Engineer: How can a small helical binder cover a patch of aromatic and aliphatic side chains while accommodating the lysines and polar groups among them? The target is an NmrA-like domain-containing protein from Scytonema sp. UIC 10036.

Target: MNGAFMEVMFAPFFGAYDFENGTAEAWGDGNTKMDLTTMDDTAKYTAEAIVDPTTINTTFQITGDELTRNEIIAVYQEVTGQQLTAKYRGTIEDLKAQIEVMKSNPNPWMYIRLQYLWLLESGISKLENLVNDRYPQIHPITVREFFANQISVNK

Starting binder: GESDELYFLMMLAMMAFFLSPKNPKNPEAMEVMDDIFDNLYELLKEERKKSDDDDDDDDFDEAFEAFEKARLRFNKYSERNR

Analyst: The binder's first two helices face that patch. Every structure and outcome here is a computed prediction, with nothing measured.

Engineer: What do Phe18Leu, Pro21Leu, Ile36Arg and Leu43Met do across those helices?

Analyst: They are expected to hurt badly, leaving no reliable binding arrangement. Phe18 originally covers the target's Phe5 and Thr42, and Ile36 meets its Gln115, Tyr116 and Leu119. Burying arginine there could be costly, but no single mutation can be blamed.

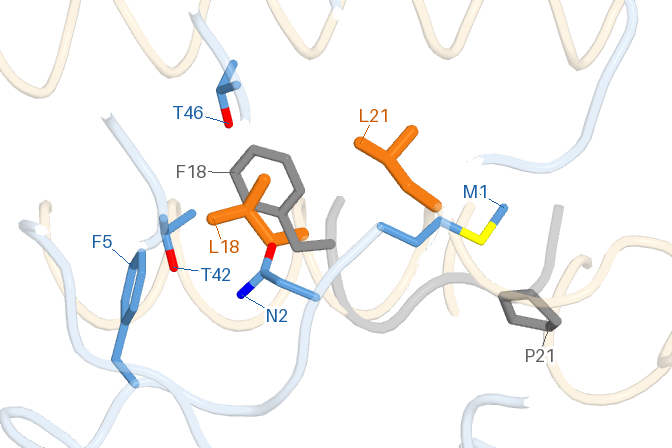
Phe18Leu and Pro21Leu near target Met1, Phe5 and Thr42, with old side chains gray, new ones orange and target residues blue. Throughout, dashed lines are the polar contacts of just the one model drawn; the text follows the consensus of the predictions, so the two can differ.

Engineer: And Leu19Met, in helix 1?

Analyst: Little change is expected. Leucine touches the target's Gly3, Ala4 and Tyr116 and hydrogen-bonds with Ser125. Methionine loses Gly3 and Ser125 but reaches Leu119 and Leu120, apparently an even trade.

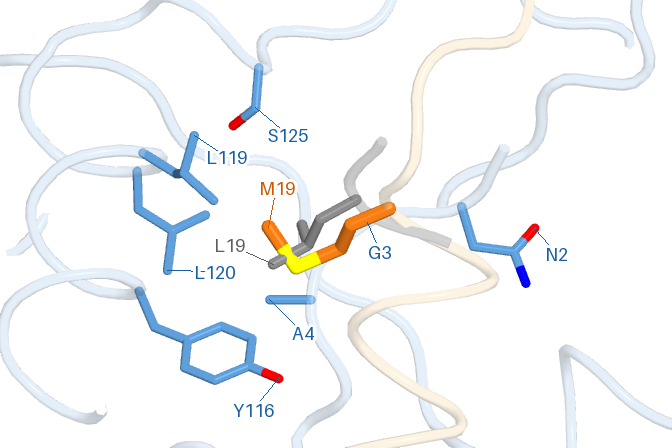
Leu19Met near target Ala4, Tyr116, Leu119 and Leu120.

Engineer: What about Phe8Leu, Ile36Arg, Asn39Phe and Leu43Ile?

Analyst: This mutant is expected to hurt severely, and its placement becomes uncertain. It removes Phe8's ring from among the target's Phe13, Phe14 and Trp109, and Asn39's amide from its partners Tyr111 and Gln115. Arg36 recurs, again in company.

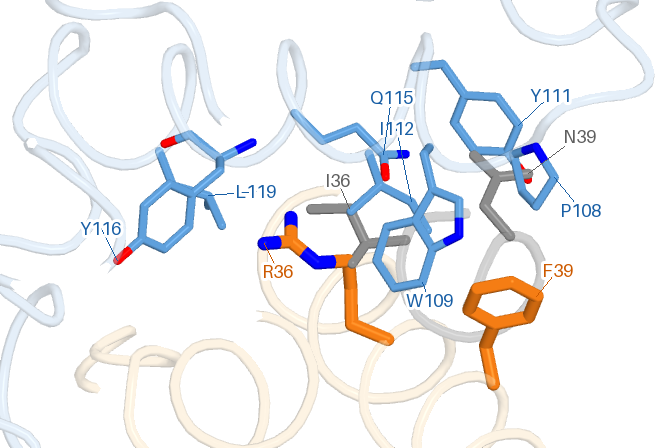
Ile36Arg and Asn39Phe near target Tyr111, Gln115 and Tyr116.

Engineer: Met11Gln with Leu43Phe?

Analyst: The pair is expected to hurt greatly; no dependable complex emerges. Met11 lies against the target's Val8 and Met39, and Leu43 against its Pro108 and Trp109. Lost nonpolar contact or crowding by the ring could be responsible.

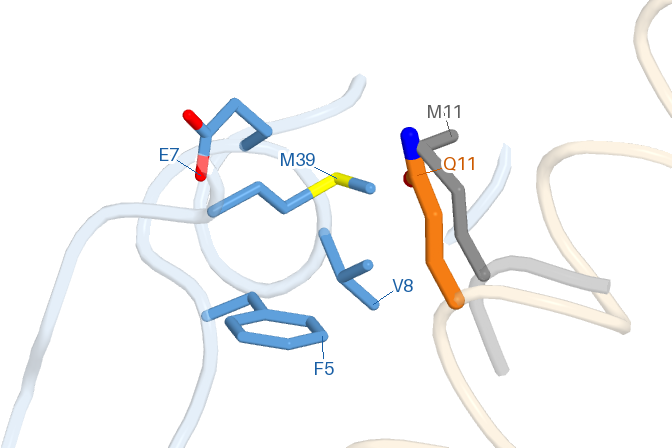
Met11Gln near target Val8 and Met39.

Engineer: Glu5Lys with Ser20Ala, both in helix 1?

Analyst: They are expected to help, and this becomes the best design so far. Lys5 keeps glutamate's contact with the target's Phe13 and adds Trp109, plausibly because its long, positively charged side chain suits aromatic faces. Ala20 makes no lasting contact but may steady the helix, so the credit stays with the pair.

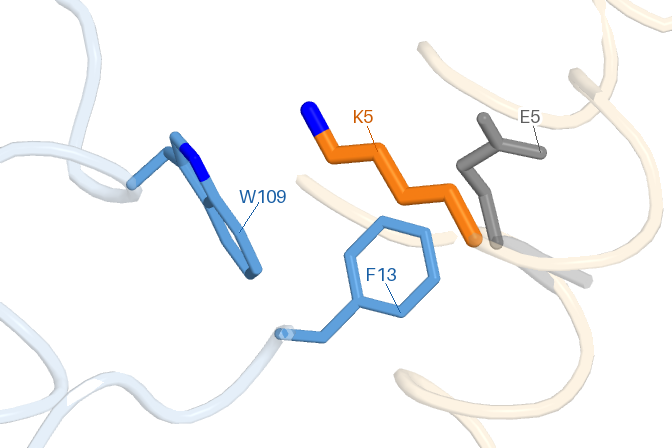
Glu5Lys beside target Phe13 and Trp109.

Engineer: On that design, what of Asp4Leu, Lys5Asn, Phe8Asp and Leu12Glu?

Analyst: They are expected to hurt heavily, with no trustworthy fit remaining. Phe8 sits among the target's aromatics, and Leu12 meets its Phe14 and Tyr116. Carboxylates there would probably shed water without finding compensating partners.

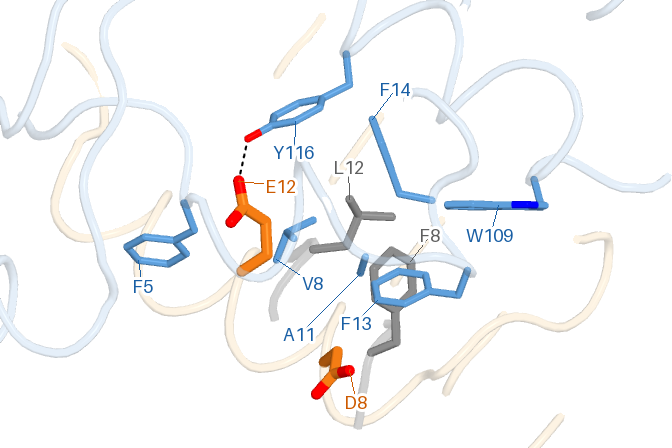
Phe8Asp and Leu12Glu near target Phe13, Phe14, Trp109 and Tyr116.

Engineer: Phe8Trp, Leu12Val, Leu19Ala and Lys22Tyr?

Analyst: The set is expected to hurt a great deal. Trp8 keeps the target's Ala11 and Phe13 but loses Val8, Phe14 and Trp109. Val12 loses Tyr116, Ala19 moves toward Phe5, and Tyr22 stays by Met1. The altered sizes seem to reseat helix 1.

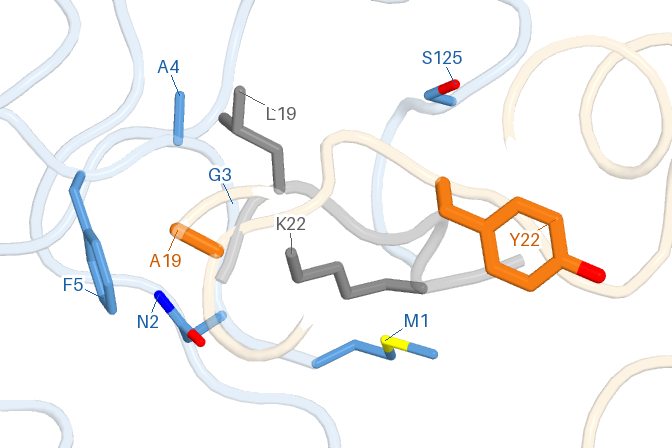
Leu19Ala and Lys22Tyr near target Met1, Ala4 and Phe5, with the old binder laid onto the new pose.

Engineer: Asp4Glu, Phe8Trp, Leu19Gln and Leu40Met?

Analyst: These are expected to hurt sharply. Trp8 shows the same losses, suggesting that its larger ring fits poorly, though it never appears alone. Glu4 leaves the target's Phe13, Gln19 retains only Ala4, and Met40 keeps Ile112.

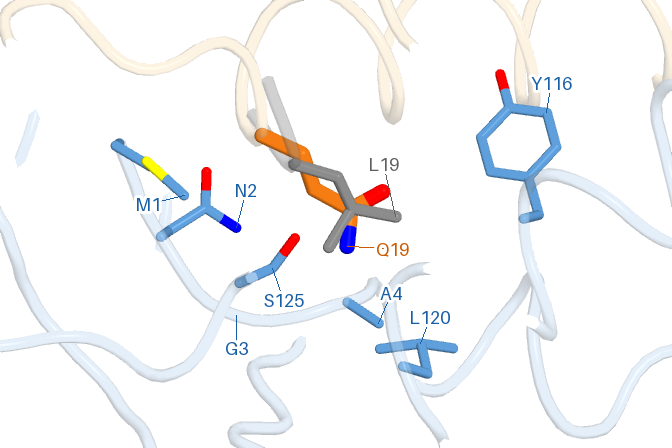
Leu19Gln near target Ala4, Tyr116 and Ser125.

Engineer: How do Asp4Met, Ala16Phe, Asn26Phe and Ile36Trp fare?

Analyst: They are expected to hurt badly, and the binder has no convincing placement. Ala16 and Ile36 both adjoin the target's Tyr116, so large rings at those positions may crowd it.

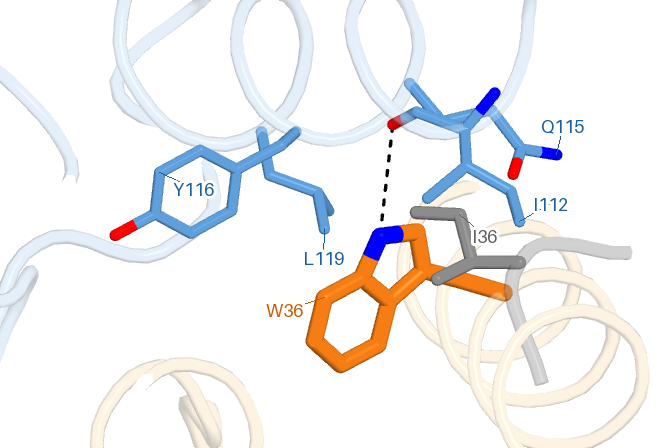
Ile36Trp near target Gln115, Tyr116 and Leu119.

Engineer: Phe64Leu, in helix 3?

Analyst: It is expected to make little difference. Neither side chain reaches the target, and leucine preserves the position's nonpolar character.

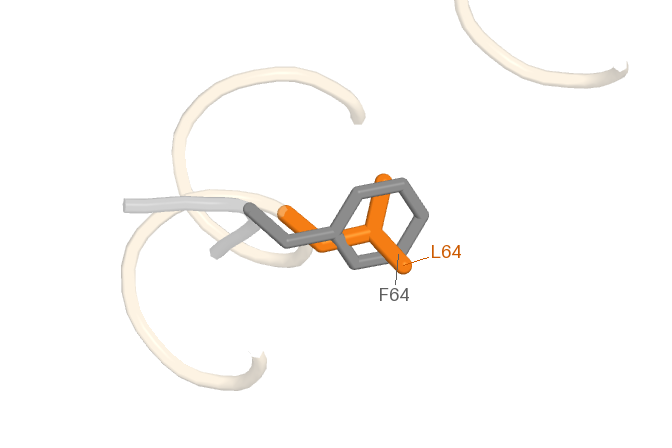
Phe64Leu, with no target residue close enough to draw.

Engineer: Asp4Tyr with Asn39Asp?

Analyst: A large effect is expected, and it hurts. Tyr4 still touches the target's Phe13. Asp39 stays by Pro108 but swaps asparagine's hydrogen bond with Gln115 for one with Tyr111. A partly buried charge may be the cost, although Tyr4 could contribute.

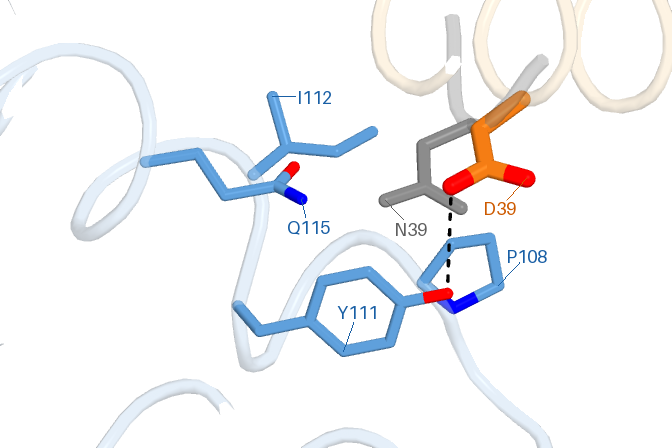
Asn39Asp near target Pro108, Tyr111 and Gln115.

Engineer: What does Phe8Val do alone?

Analyst: It is expected to hurt. Valine keeps the target's Phe13 and Trp109 but loses its Val8, Ala11 and Phe14, while the binder's Asp4 and Lys5 lose their aromatic contacts. The ring seems to position this whole end of the helix.

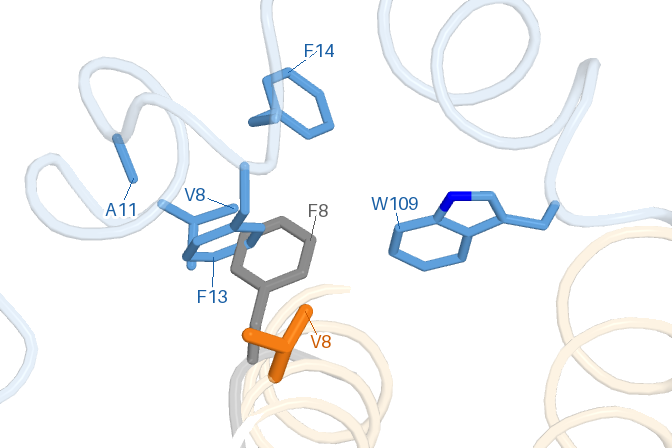
Phe8Val among target Val8, Phe13, Phe14 and Trp109.

Engineer: And the slightly larger Phe8Ile?

Analyst: That too is expected to hurt. Isoleucine retains only the target's Phe13, and Asp4 and Lys5 disengage again. Being nonpolar appears insufficient here; phenylalanine's flat shape and reach probably matter.

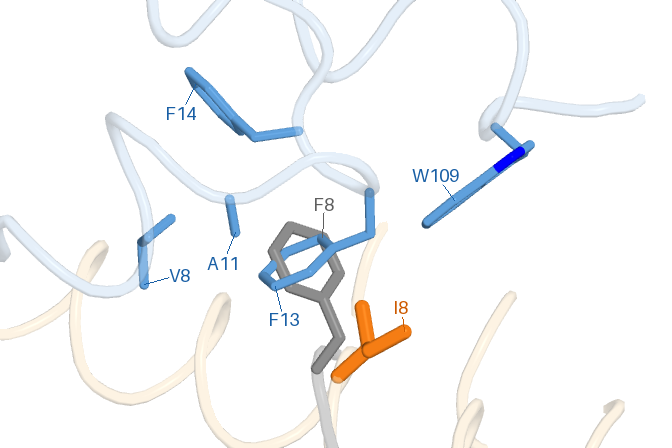
Phe8Ile among target Val8, Phe13, Phe14 and Trp109.

Engineer: Met11Lys, Pro21Glu, Asn23Ser and Glu42Ile?

Analyst: Together they are expected to help, and they carry forward in the best design so far. Lys11 keeps the target's Met39, presumably through its hydrocarbon stem. Position 21 trades the target's Ile124 for Thr59, and Ser23 stays clear. Ile42 gains a nonpolar contact with Pro108 that glutamate lacks, an attractive explanation but not an isolated one.

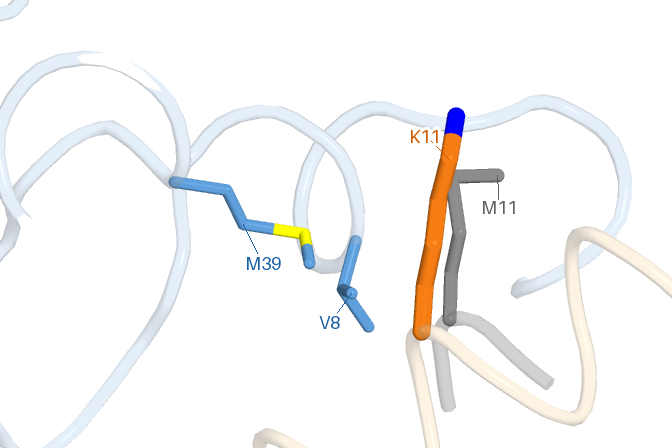
Met11Lys beside target Val8 and Met39.

Engineer: From there, Asp4Thr, Lys11Asn, Ile36Glu and Leu43Thr?

Analyst: They are expected to hurt severely, and the modelled complex becomes unreliable. Ile36 adjoins the target's Gln115 and Tyr116, and Leu43 covers its Pro108, Trp109 and Ile112. Polar replacements plausibly undermine helix 2's contact face.

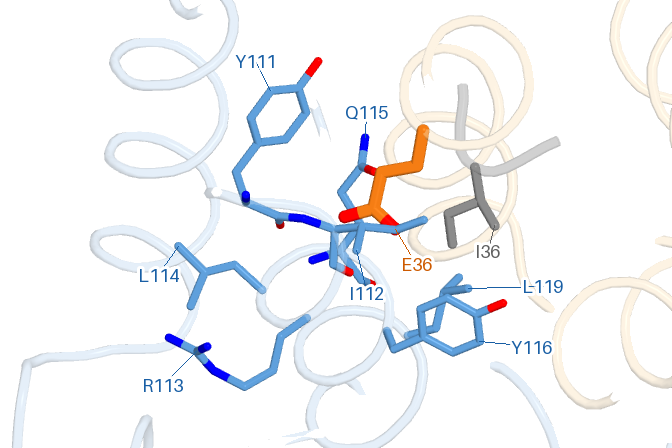
Ile36Glu near target Gln115, Tyr116 and Leu119, with the mutant laid onto the earlier design's pose.

Engineer: Phe17Val, in helix 1?

Analyst: It is expected to help, so it joins the best design so far. Neither residue steadily touches the target. The binder's Ile36 regains the target's Leu119, hinting at an indirect adjustment, but the contacts do not really explain the gain.

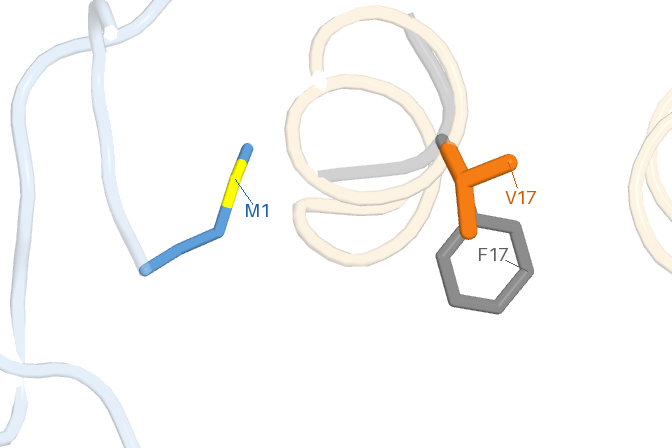
Phe17Val with target Met1.

Engineer: With Val17 in place, Leu19Ile?

Analyst: The expected effect is about neutral. Isoleucine exchanges the target's Gly3 and Tyr116 for Met1, and the binder's Lys22 picks up Gln61. This region seems to accept different arrangements.

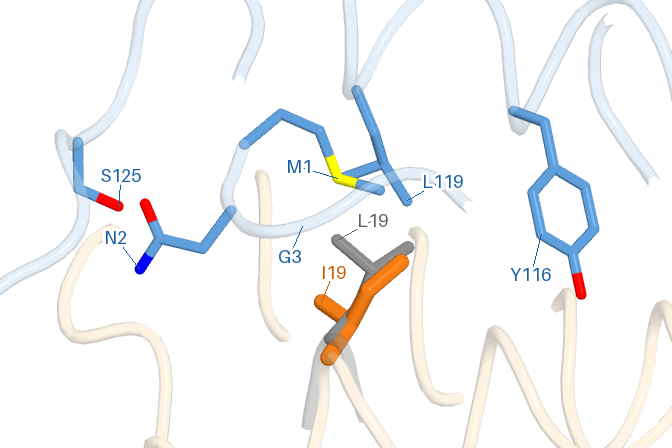
Leu19Ile near target Met1, Gly3 and Tyr116.

Engineer: Leu40Ile, in helix 2?

Analyst: No real change is expected. Both isomers rest against the target's Ile112, so either branching pattern seems adequate.

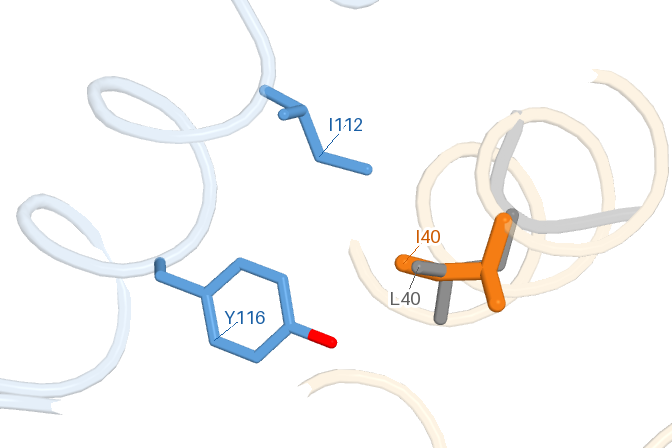
Leu40Ile beside target Ile112 and Tyr116.

Engineer: And Leu19Gln by itself?

Analyst: It is expected to leave things much as they are. Glutamine only grazes the target's Gly3, Tyr116 and their neighbors, so leucine's contacts look dispensable. That suggests the earlier mutant containing Gln19 suffers from its other mutations, although the background differs.

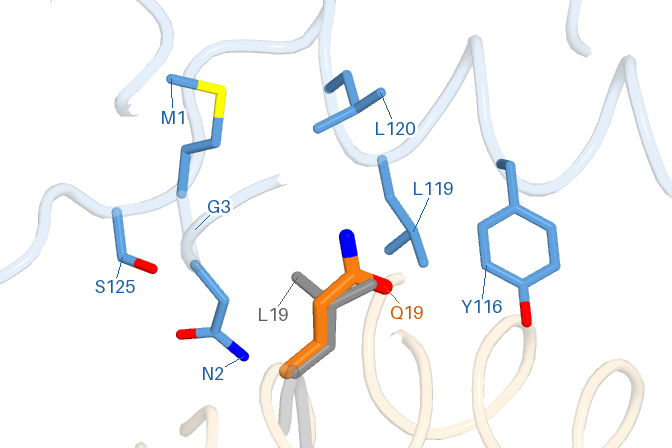
Leu19Gln near target Gly3, Tyr116, Leu119 and Leu120.

Engineer: Which design comes out best overall?

Analyst: The one carrying Glu5Lys, Met11Lys, Phe17Val, Ser20Ala, Pro21Glu, Asn23Ser and Glu42Ile. It is predicted to be far better than the start, with a confidently modelled interface.

Its sequence: GESDKLYFLMKLAMMAVFLAEKSPKNPEAMEVMDDIFDNLYILLKEERKKSDDDDDDDDFDEAFEAFEKARLRFNKYSERNR

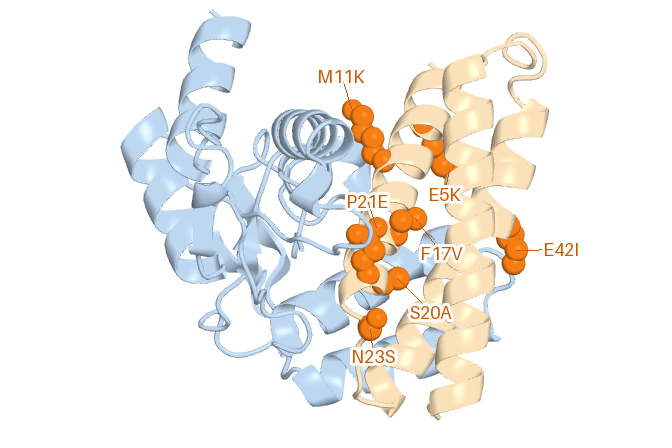
The whole final complex, with the target pale blue, the binder pale orange and side chains that differ from the start as orange spheres.

Engineer: So what does this target want from a binder?

Analyst: The predictions favor nonpolar faces on two helices. The clearest preference is phenylalanine at binder position 8, among the target's Phe13, Phe14 and Trp109. Leu12, Met15 and Phe18 extend that face, while Ile36, leucine or isoleucine at 40, and Leu43 cover the target's stretch from Pro108 to Leu119. Around them, the models retain Asn39's neutral amide against the target's Gln115, and salt bridges from Glu28 and Asp35 to its Lys96 and Lys103.

Lys5, Lys11 and Ile42 belong to favored combinations, and valine is preferred to phenylalanine at 17. Position 19 accepts leucine, methionine, isoleucine or glutamine. The predictions argue against small branched residues at 8 and, on evidence from combined mutations only, against tryptophan at 8, charge at 8, 12, 36 or 39, and bulky rings beside the target's Tyr116.